# Side-chain swaps in a minibinder against a nicotinate-nucleotide adenylyltransferase

A histidine stood out among alanines and a glycine on one face of the target, a probable nicotinate-nucleotide adenylyltransferase from unclassified Zetaproteobacteria. An 81-residue minibinder was modelled with two helices against this surface. All structures were predicted, and each effect was inferred by comparing computed interfaces rather than measured.

Target sequence: MGLFGGSFDPPHIGHVALVHAALAGLRLDEVWVIPAGLPVHRTLSDRATPADRLDWMRRIFAGDRRVRVMDWEVAADTPTPTIVTLRRFAAACPEVHGVLLLGADAFAGMDGWVDYPEHAGQCDVAVFGRAAHQPAGDAAAAFGSMSLQAWLNGSAGCGRRVDMDVALPEVSATGVRRMAEHGENLAGMVPECVRREIEQAYAGPAA

Starting binder: MRGLYADFFAALEKKLGGDAELVMKFFGLVISAASKISRKRLREILEKLEERKFASNEEVKAFLEEELARAADDDDDDDDQ

Co-folded model of the target and the binder:
């Protein structure tokens, strides 16, 4: 089971590419996409509500039976650190092996997450990006590095790091927000089914 | 049930002898280019990949790079004469 958390503020083609790379490369039965709800810090733009971001992700993955978009963090009345979501997953699916799906930048900051390193007792982690952009081997050192081939041949477990050497589209949520603020066309940056709504939500200068 | 990307990954597994890390790296070529290429053109490339025999992994890489670059440069409205 893949677990893909994030702000998705807004969603973009890099997020979609990561989910497909995870499904295929890790041979996952399912990926759960879990949009953030209330902010832990003032890192969200306030341009899109949690409900908007949940709806956009559901539309992006509509008809993909291997992807489920969960409202667990959006429906919460308090900010949800990833460790809380992992504990909820373990309680709901005690027989299911969890793999946390992260971009390289997100993983590089993981040792600063609430209750780190307890995540290593709850899941494996897969880090997506080109090898040259992967975090140093001592980043989030509670996760022990393992090759993809060894991970695929191994049994279920936790506390393992697998680097997924894949060139994802070079798109970031910050870059998309900046383009939309300047009235630039987002074609090719965000999924077409939500492009107009994203352009409208992020239009004009940040207040 | 299976999407275009799952079919690409499976085809690469067959051509690259099940080397998971190499398959992942070559799959990156497809997924990085996909936003610039229609699904129709991607499916055509997949069919060629499945049908052709390759003498080496480098031939598979060269095939992908050539086909993806050509498809990204071509407009889907253009005649493929």
């Amino acid at each position: 089971m893949g677990l893909f958390g994030g702000s998705f503020d807004p969603p973009h083609i890099g997020h979609v590419a990561l989910v497909h790379a995870a499904l295929a490369g890790l041979r996952l039965d399912e990926v759960w996409v879990i949009p953030a709800g209330l902010p832990v810090h003032r890192t969200l733009s306030d341009r899109a509500t949690p409900a908007d971001r949940l709806d956009w992700m559901r539309r992006i993955f509509a008809g993909d039976r291997r992807v489920r978009v969960m409202d667990w963090e959006v429906a919460a009345d308090t900010p949800t650190p990833t460790i809380v979501t992992l504990r909820r997953f373990a309680a709901a699916c005690p027989e299911v092996h969890g793999v946390l799906l992260l971009g390289a930048d997100a993983f590089a900051g993981m040792d600063g997450w609430v209750d780190y390193p307890e995540h290593a007792g709850q899941c494996d982690v897969a880090v997506f990006g080109r090898a040259a952009h992967q975090p140093a081997g001592d980043a989030a050192a509670a996760f022990g590095s393992m090759s993809l081939q060894a991970w695929l041949n191994g049994s279920a477990g936790c506390g393992r790091r697998v680097d997924m050497d894949v060139a994802l589209p070079e798109v970031s949520a910050t870059g998309v927000r900046r383009m939309a603020e300047h009235g630039e066309n987002l074609a090719g940056m965000v999924p077409e089914c939500v492009r107009r709504e994203i352009e409208q939500a992020y239009a004009g200068p940040a207040a | 049930m299976r999407g275009l990307y799952a079919d690409f990954f499976a085809a690469l597994e067959k051509k690259l002898g099940g080397d998971a890390e190499l398959v992942m790296k070559f799959f990156g070529l497809v997924i990085s280019a996909a936003s610039k290429i229609s699904r129709k053109r991607l499916r055509e490339i997949l069919e060629k990949l499945e049908e052709r025999k390759f003498a080496s992994n480098e031939e598979v890489k060269a095939f992908l790079e050539e086909e993806l670059a050509r498809a990204a440069d071509d407009d889907d409205d253009d005649d493929d004469q």

Each round swapped binder residues in the template, meaning the best design so far, and was judged against it.

## Round 1: Met24→Asp

Met24, on the binder's second helix, packed against target Ala21, Met164 and Val166. Predicted binding deteriorated sharply with Asp in its place, and no reliable pose emerged. A short, charged side chain probably suited this nonpolar patch poorly.

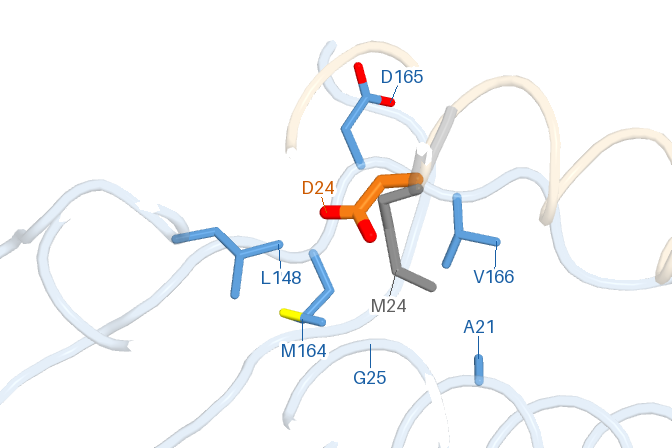
Met24→Asp overlaid on the earlier pose near target Ala21, Met164 and Val166, with the old side chain gray, the new one orange and target residues blue. These views use one predicted model apiece and draw its polar contacts as dashes; the text follows the consensus of the predictions, so the two can differ.

## Round 2: Phe27→Asn

Further along that helix, binder Phe27 rested on target Ala21. Asn made the predicted interaction much weaker, leaving the binder's placement uncertain. A small polar amide presumably could not replace the ring's broad hydrophobic surface.

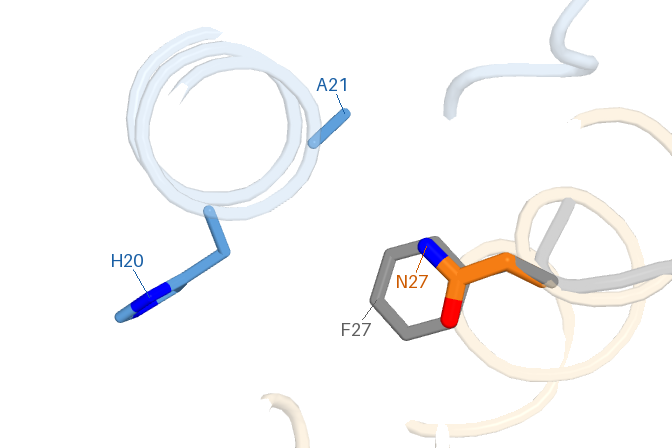
Phe27→Asn overlaid on the earlier pose near target His20 and Ala21.

## Round 3: Phe9→Tyr

Phe9, on the binder's first helix, lay over target Ala24 and Gly25. The Tyr variant was predicted to engage the target far more strongly and became the template.

The ring kept both partners, while binder Lys25 gained a backbone-to-backbone hydrogen bond with target Asp165. Small target residues leave room for a flat ring, but the contacts did not explain why an added hydroxyl helped so much.

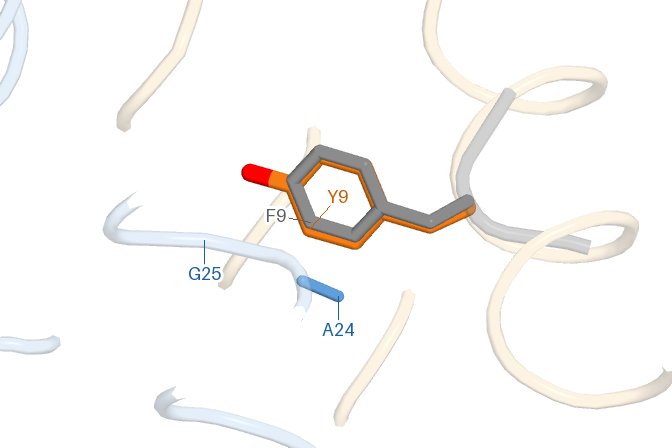
Phe9→Tyr beside target Ala24 and Gly25.

## Round 4: Met24→Val

Val replaced binder Met24, which had touched target Ala21, Met164 and Val166. The swap greatly reduced predicted binding.

Val packed on target Leu148 and Met164 but missed Ala21 and Val166. Binder Glu21 and Lys25 lost hydrogen bonds to the target backbone, and new contacts, including a salt bridge from Lys25 to target Asp165, did not compensate. Hydrophobicity alone was apparently insufficient without methionine's reach.

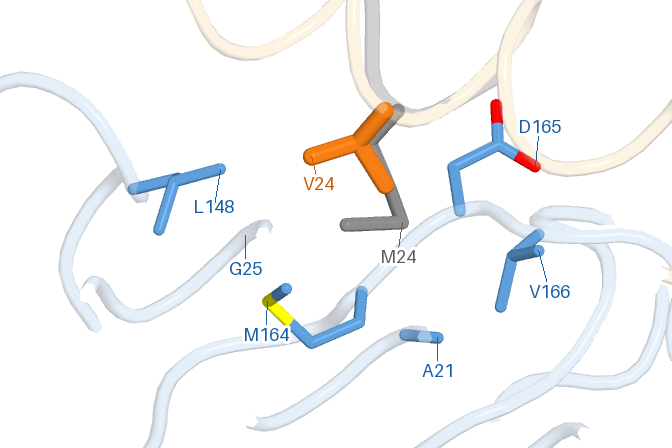
Met24→Val among target Ala21, Leu148, Met164 and Val166.

## Round 5: Ala6→Asp

Ala6, on the binder's first helix, had no consistent target partner. With Asp there, predicted affinity rose above the template's, and the swap was carried forward.

Asp6 formed a salt bridge with target Arg66. The gain likely came from giving an unused position a charge complementary to its neighbour.

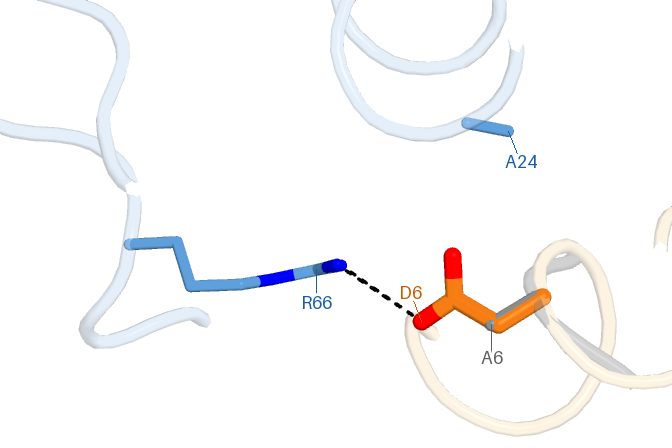
Ala6→Asp near target Ala24 and Arg66.

## Round 6: Ala20→Asn

Ala20, on the binder's second helix, packed against target Leu148 and Gln149, and its backbone hydrogen-bonded to Gln149. Introducing Asn loosened modelled binding.

Asn hydrogen-bonded to target Arg27 and Gln149 and packed on Leu148 and Leu152, but binder Glu21 lost its bond to the Gln149 backbone. The larger side chain may have nudged the helix out of its close fit.

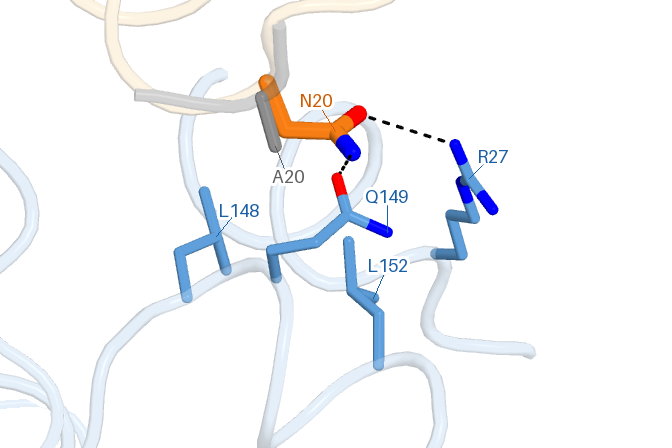
Ala20→Asn among target Arg27, Leu148, Gln149 and Leu152.

## Round 7: Asp6→Gln, Tyr9→Leu and Ile31→Val

In the template, Asp6 paired with target Arg66, Tyr9 covered target Ala24 and Gly25, and Ile31 touched target Ala17 and Val166. Predicted binding deteriorated greatly after the triple swap, with no dependable pose. A charge, an aromatic ring and some nonpolar bulk disappeared together, so none could be blamed individually.

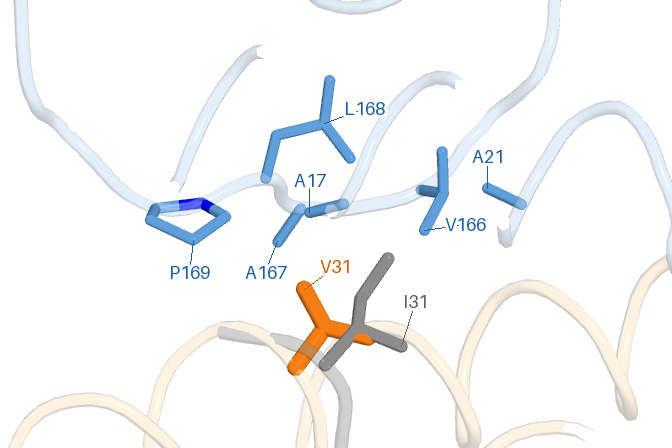
Ile31→Val near target Ala17, Ala21 and Val166.

## Round 8: Tyr5→Gln

Tyr5, on the binder's first helix, packed against target His20. Relative to the template, Gln made the computed interaction much weaker.

Gln still touched His20 and even hydrogen-bonded to it. This suggested that a broad aromatic face against the histidine was worth more than that bond.

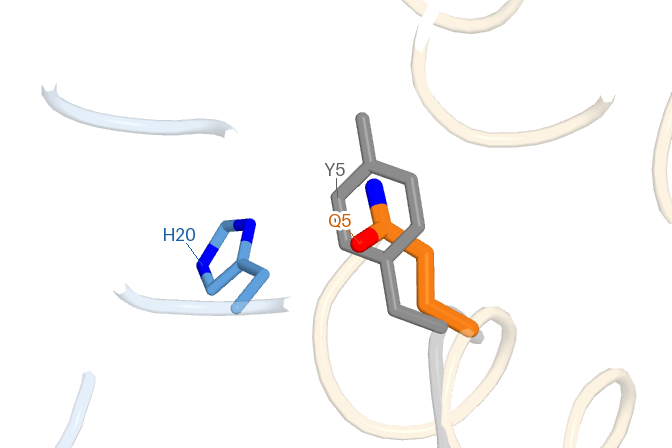
Tyr5→Gln beside target His20.

## Round 9: Asp6→Pro

Binder Asp6 supplied the salt bridge to target Arg66. The Pro variant was predicted to engage the target far less strongly than the template.

Pro only grazed Arg66. Besides removing the charge, it may have distorted the first helix, since proline lacks the backbone NH used in helical hydrogen bonds.

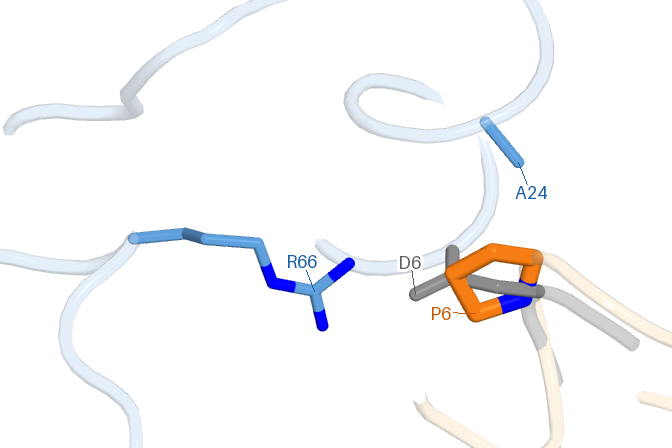
Asp6→Pro near target Ala24 and Arg66.

## Round 10: Glu21→Trp

Binder Glu21 hydrogen-bonded to the backbone of target Leu148 and Gln149 and packed on Leu148. Swapping it for Trp cut predicted binding steeply.

Trp merely brushed target Asp165, and binder Lys25 lost its backbone bond to that residue. A carboxylate can accept hydrogen bonds from exposed backbone NH groups, a role the bulky indole probably could not fill.

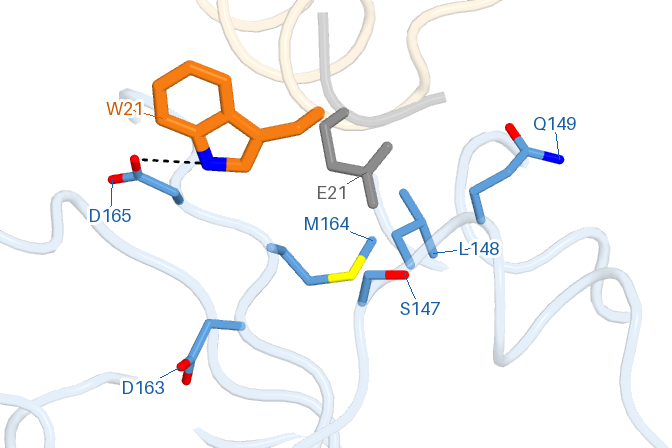
Glu21→Trp near target Leu148, Gln149 and Asp165.

## Round 11: Glu21→Gln, Gly28→Ala and Ile31→Ala

On the binder's second helix, Glu21 held the backbone of target Leu148 and Gln149, Gly28 skimmed target Val166 and Ala167, and Ile31 packed on target Ala17 and Val166. The variant's expected affinity sank far below the template's, and its pose was unresolved. Lost charge, crowding at position 28 or reduced packing at 31 could each have contributed.

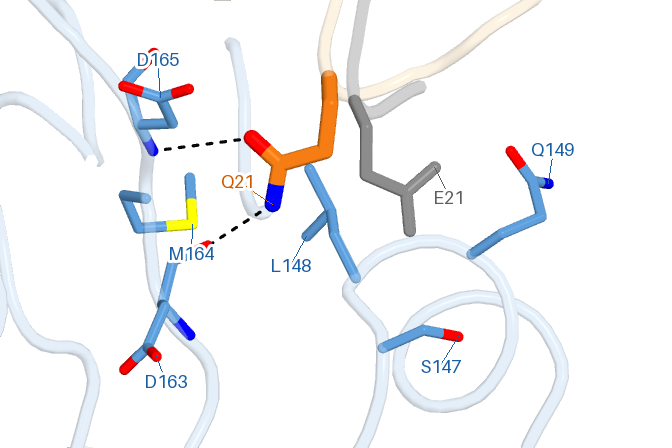
Glu21→Gln near target Ser147, Leu148 and Gln149.

## Round 12: Met24→Asp

This swap returned in a template now carrying Asp6 and Tyr9, with binder Met24 still against target Ala21, Met164 and Val166. It again loosened predicted binding drastically and gave no trustworthy pose. Gains on the first helix apparently could not offset a charge in this nonpolar patch.

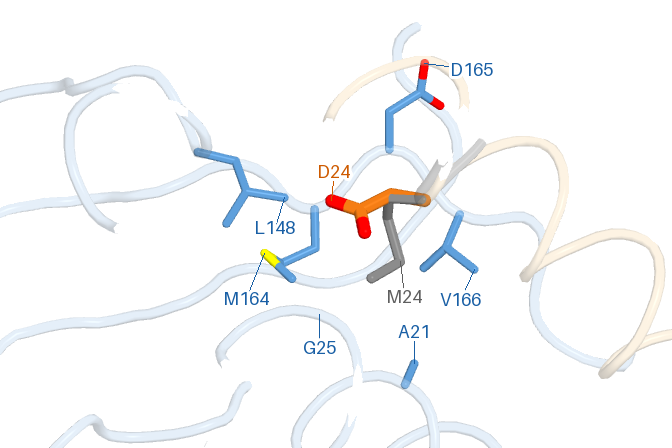
Met24→Asp overlaid on the earlier pose near target Ala21, Met164 and Val166.

## Round 13: Ala20→Gly

Binder Ala20 sat against target Leu148 and Gln149. Modelled binding deteriorated markedly after the swap to Gly.

Gly hardly reached either residue. Binder Glu21 lost both bonds to their backbone, and binder Lys25 traded its backbone bond with target Asp165 for a salt bridge. Considering Asn too, alanine's methyl seemed to provide the packing and helix stability needed without crowding.

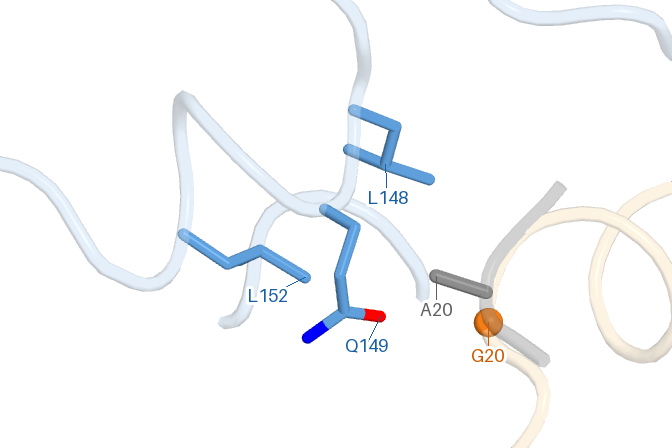
Ala20→Gly near target Leu148, Gln149 and Leu152.

## Round 14: Lys25→Met

Binder Lys25 shared a backbone-to-backbone hydrogen bond with target Asp165. Met made the predicted interaction neither clearly stronger nor weaker, so the template kept Lys.

Met made only glancing contact with Asp165. Neither the lysine's charge nor that bond appeared essential by itself.

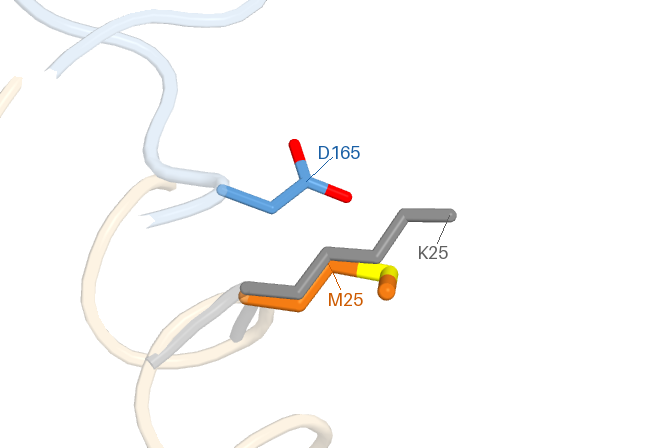
Lys25→Met beside target Asp165.

## Round 15: Met24→Lys

Lys took the place of binder Met24 among target Ala21, Met164 and Val166. This variant was predicted to bind far less strongly, and no convincing pose was found. Lysine has comparable length but a charged tip. With Asp and Val, it suggested that the patch needed both reach and nonpolar character.

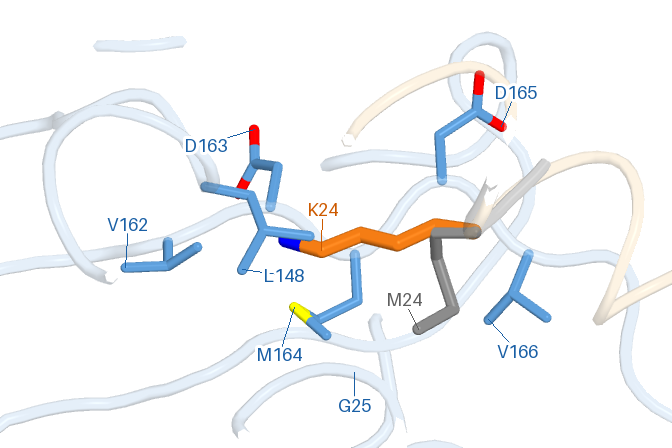
Met24→Lys overlaid on the earlier pose near target Leu148, Met164 and Val166.

## Round 16: Arg2→Ser, Ile31→Leu and Ser32→Gln

Binder Arg2 lay in a loop without a steady partner. On the second helix, Ile31 packed on target Ala17 and Val166, while Ser32 just reached target Ala167, Leu168 and Pro169. Together, the swaps boosted predicted binding and were kept.

Ser2 also lacked a steady contact, and Leu31 packed on target Ala17 and Ala21. Gln32 lay against target Ala167, Leu168 and Pro169 and hydrogen-bonded to the Leu168 backbone. Its longer reach plausibly helped, but no swap was tested alone.

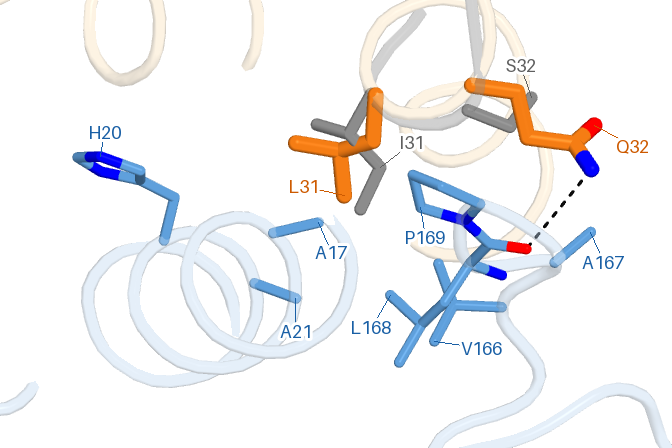
Ile31→Leu and Ser32→Gln near target Ala17, Ala21, Ala167, Leu168 and Pro169.

## The resulting design

The best design came from round 16 and carried Arg2→Ser, Ala6→Asp, Phe9→Tyr, Ile31→Leu and Ser32→Gln. It had a confidently modelled interface and was predicted to bind far better than the starting binder.

Final binder: MSGLYDDFYAALEKKLGGDAELVMKFFGLVLQAASKISRKRLREILEKLEERKFASNEEVKAFLEEELARAADDDDDDDDQ

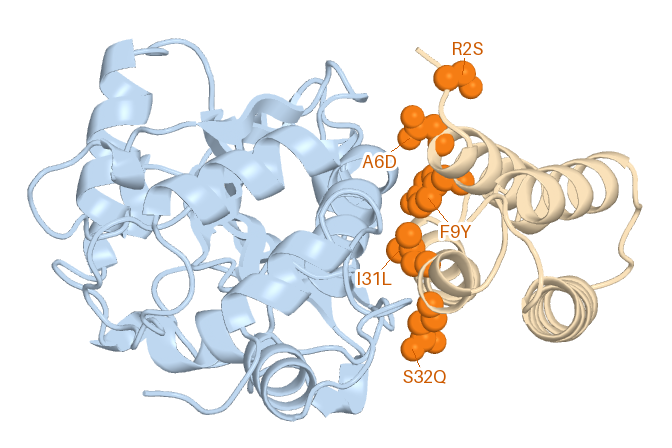
The final complex, with the target pale blue, the binder pale orange and side chains that differ from the start as orange spheres.

## What this target wants from a binder

The predictions favored a nonpolar core on the binder's second helix: long, uncharged Met24 against target Ala21, Met164 and Val166, with aromatic Phe27 on target Ala21. On the first helix, they favored Tyr5 against target His20 and Tyr9 over target Ala24 and Gly25.

Around this core, they favored acidic Asp6 facing target Arg66, small Ala20 against target Leu148 and Gln149, and Glu21 bonding to the backbone of those two residues. Binder Leu31 and Gln32 were supported only as part of a combined swap. Binder Glu13 paired with target Arg27, and binder Ser35 packed on target Ile13 and Gly188, but neither was varied. Binder position 25 tolerated Met.

The models argued against charge or a short side chain at binder position 24, polar amides at 5 and 27, Pro at 6, Gly or Asn at 20, and Trp at 21. A new hydrogen bond or salt bridge did not improve predicted binding when it came at the expense of existing fit.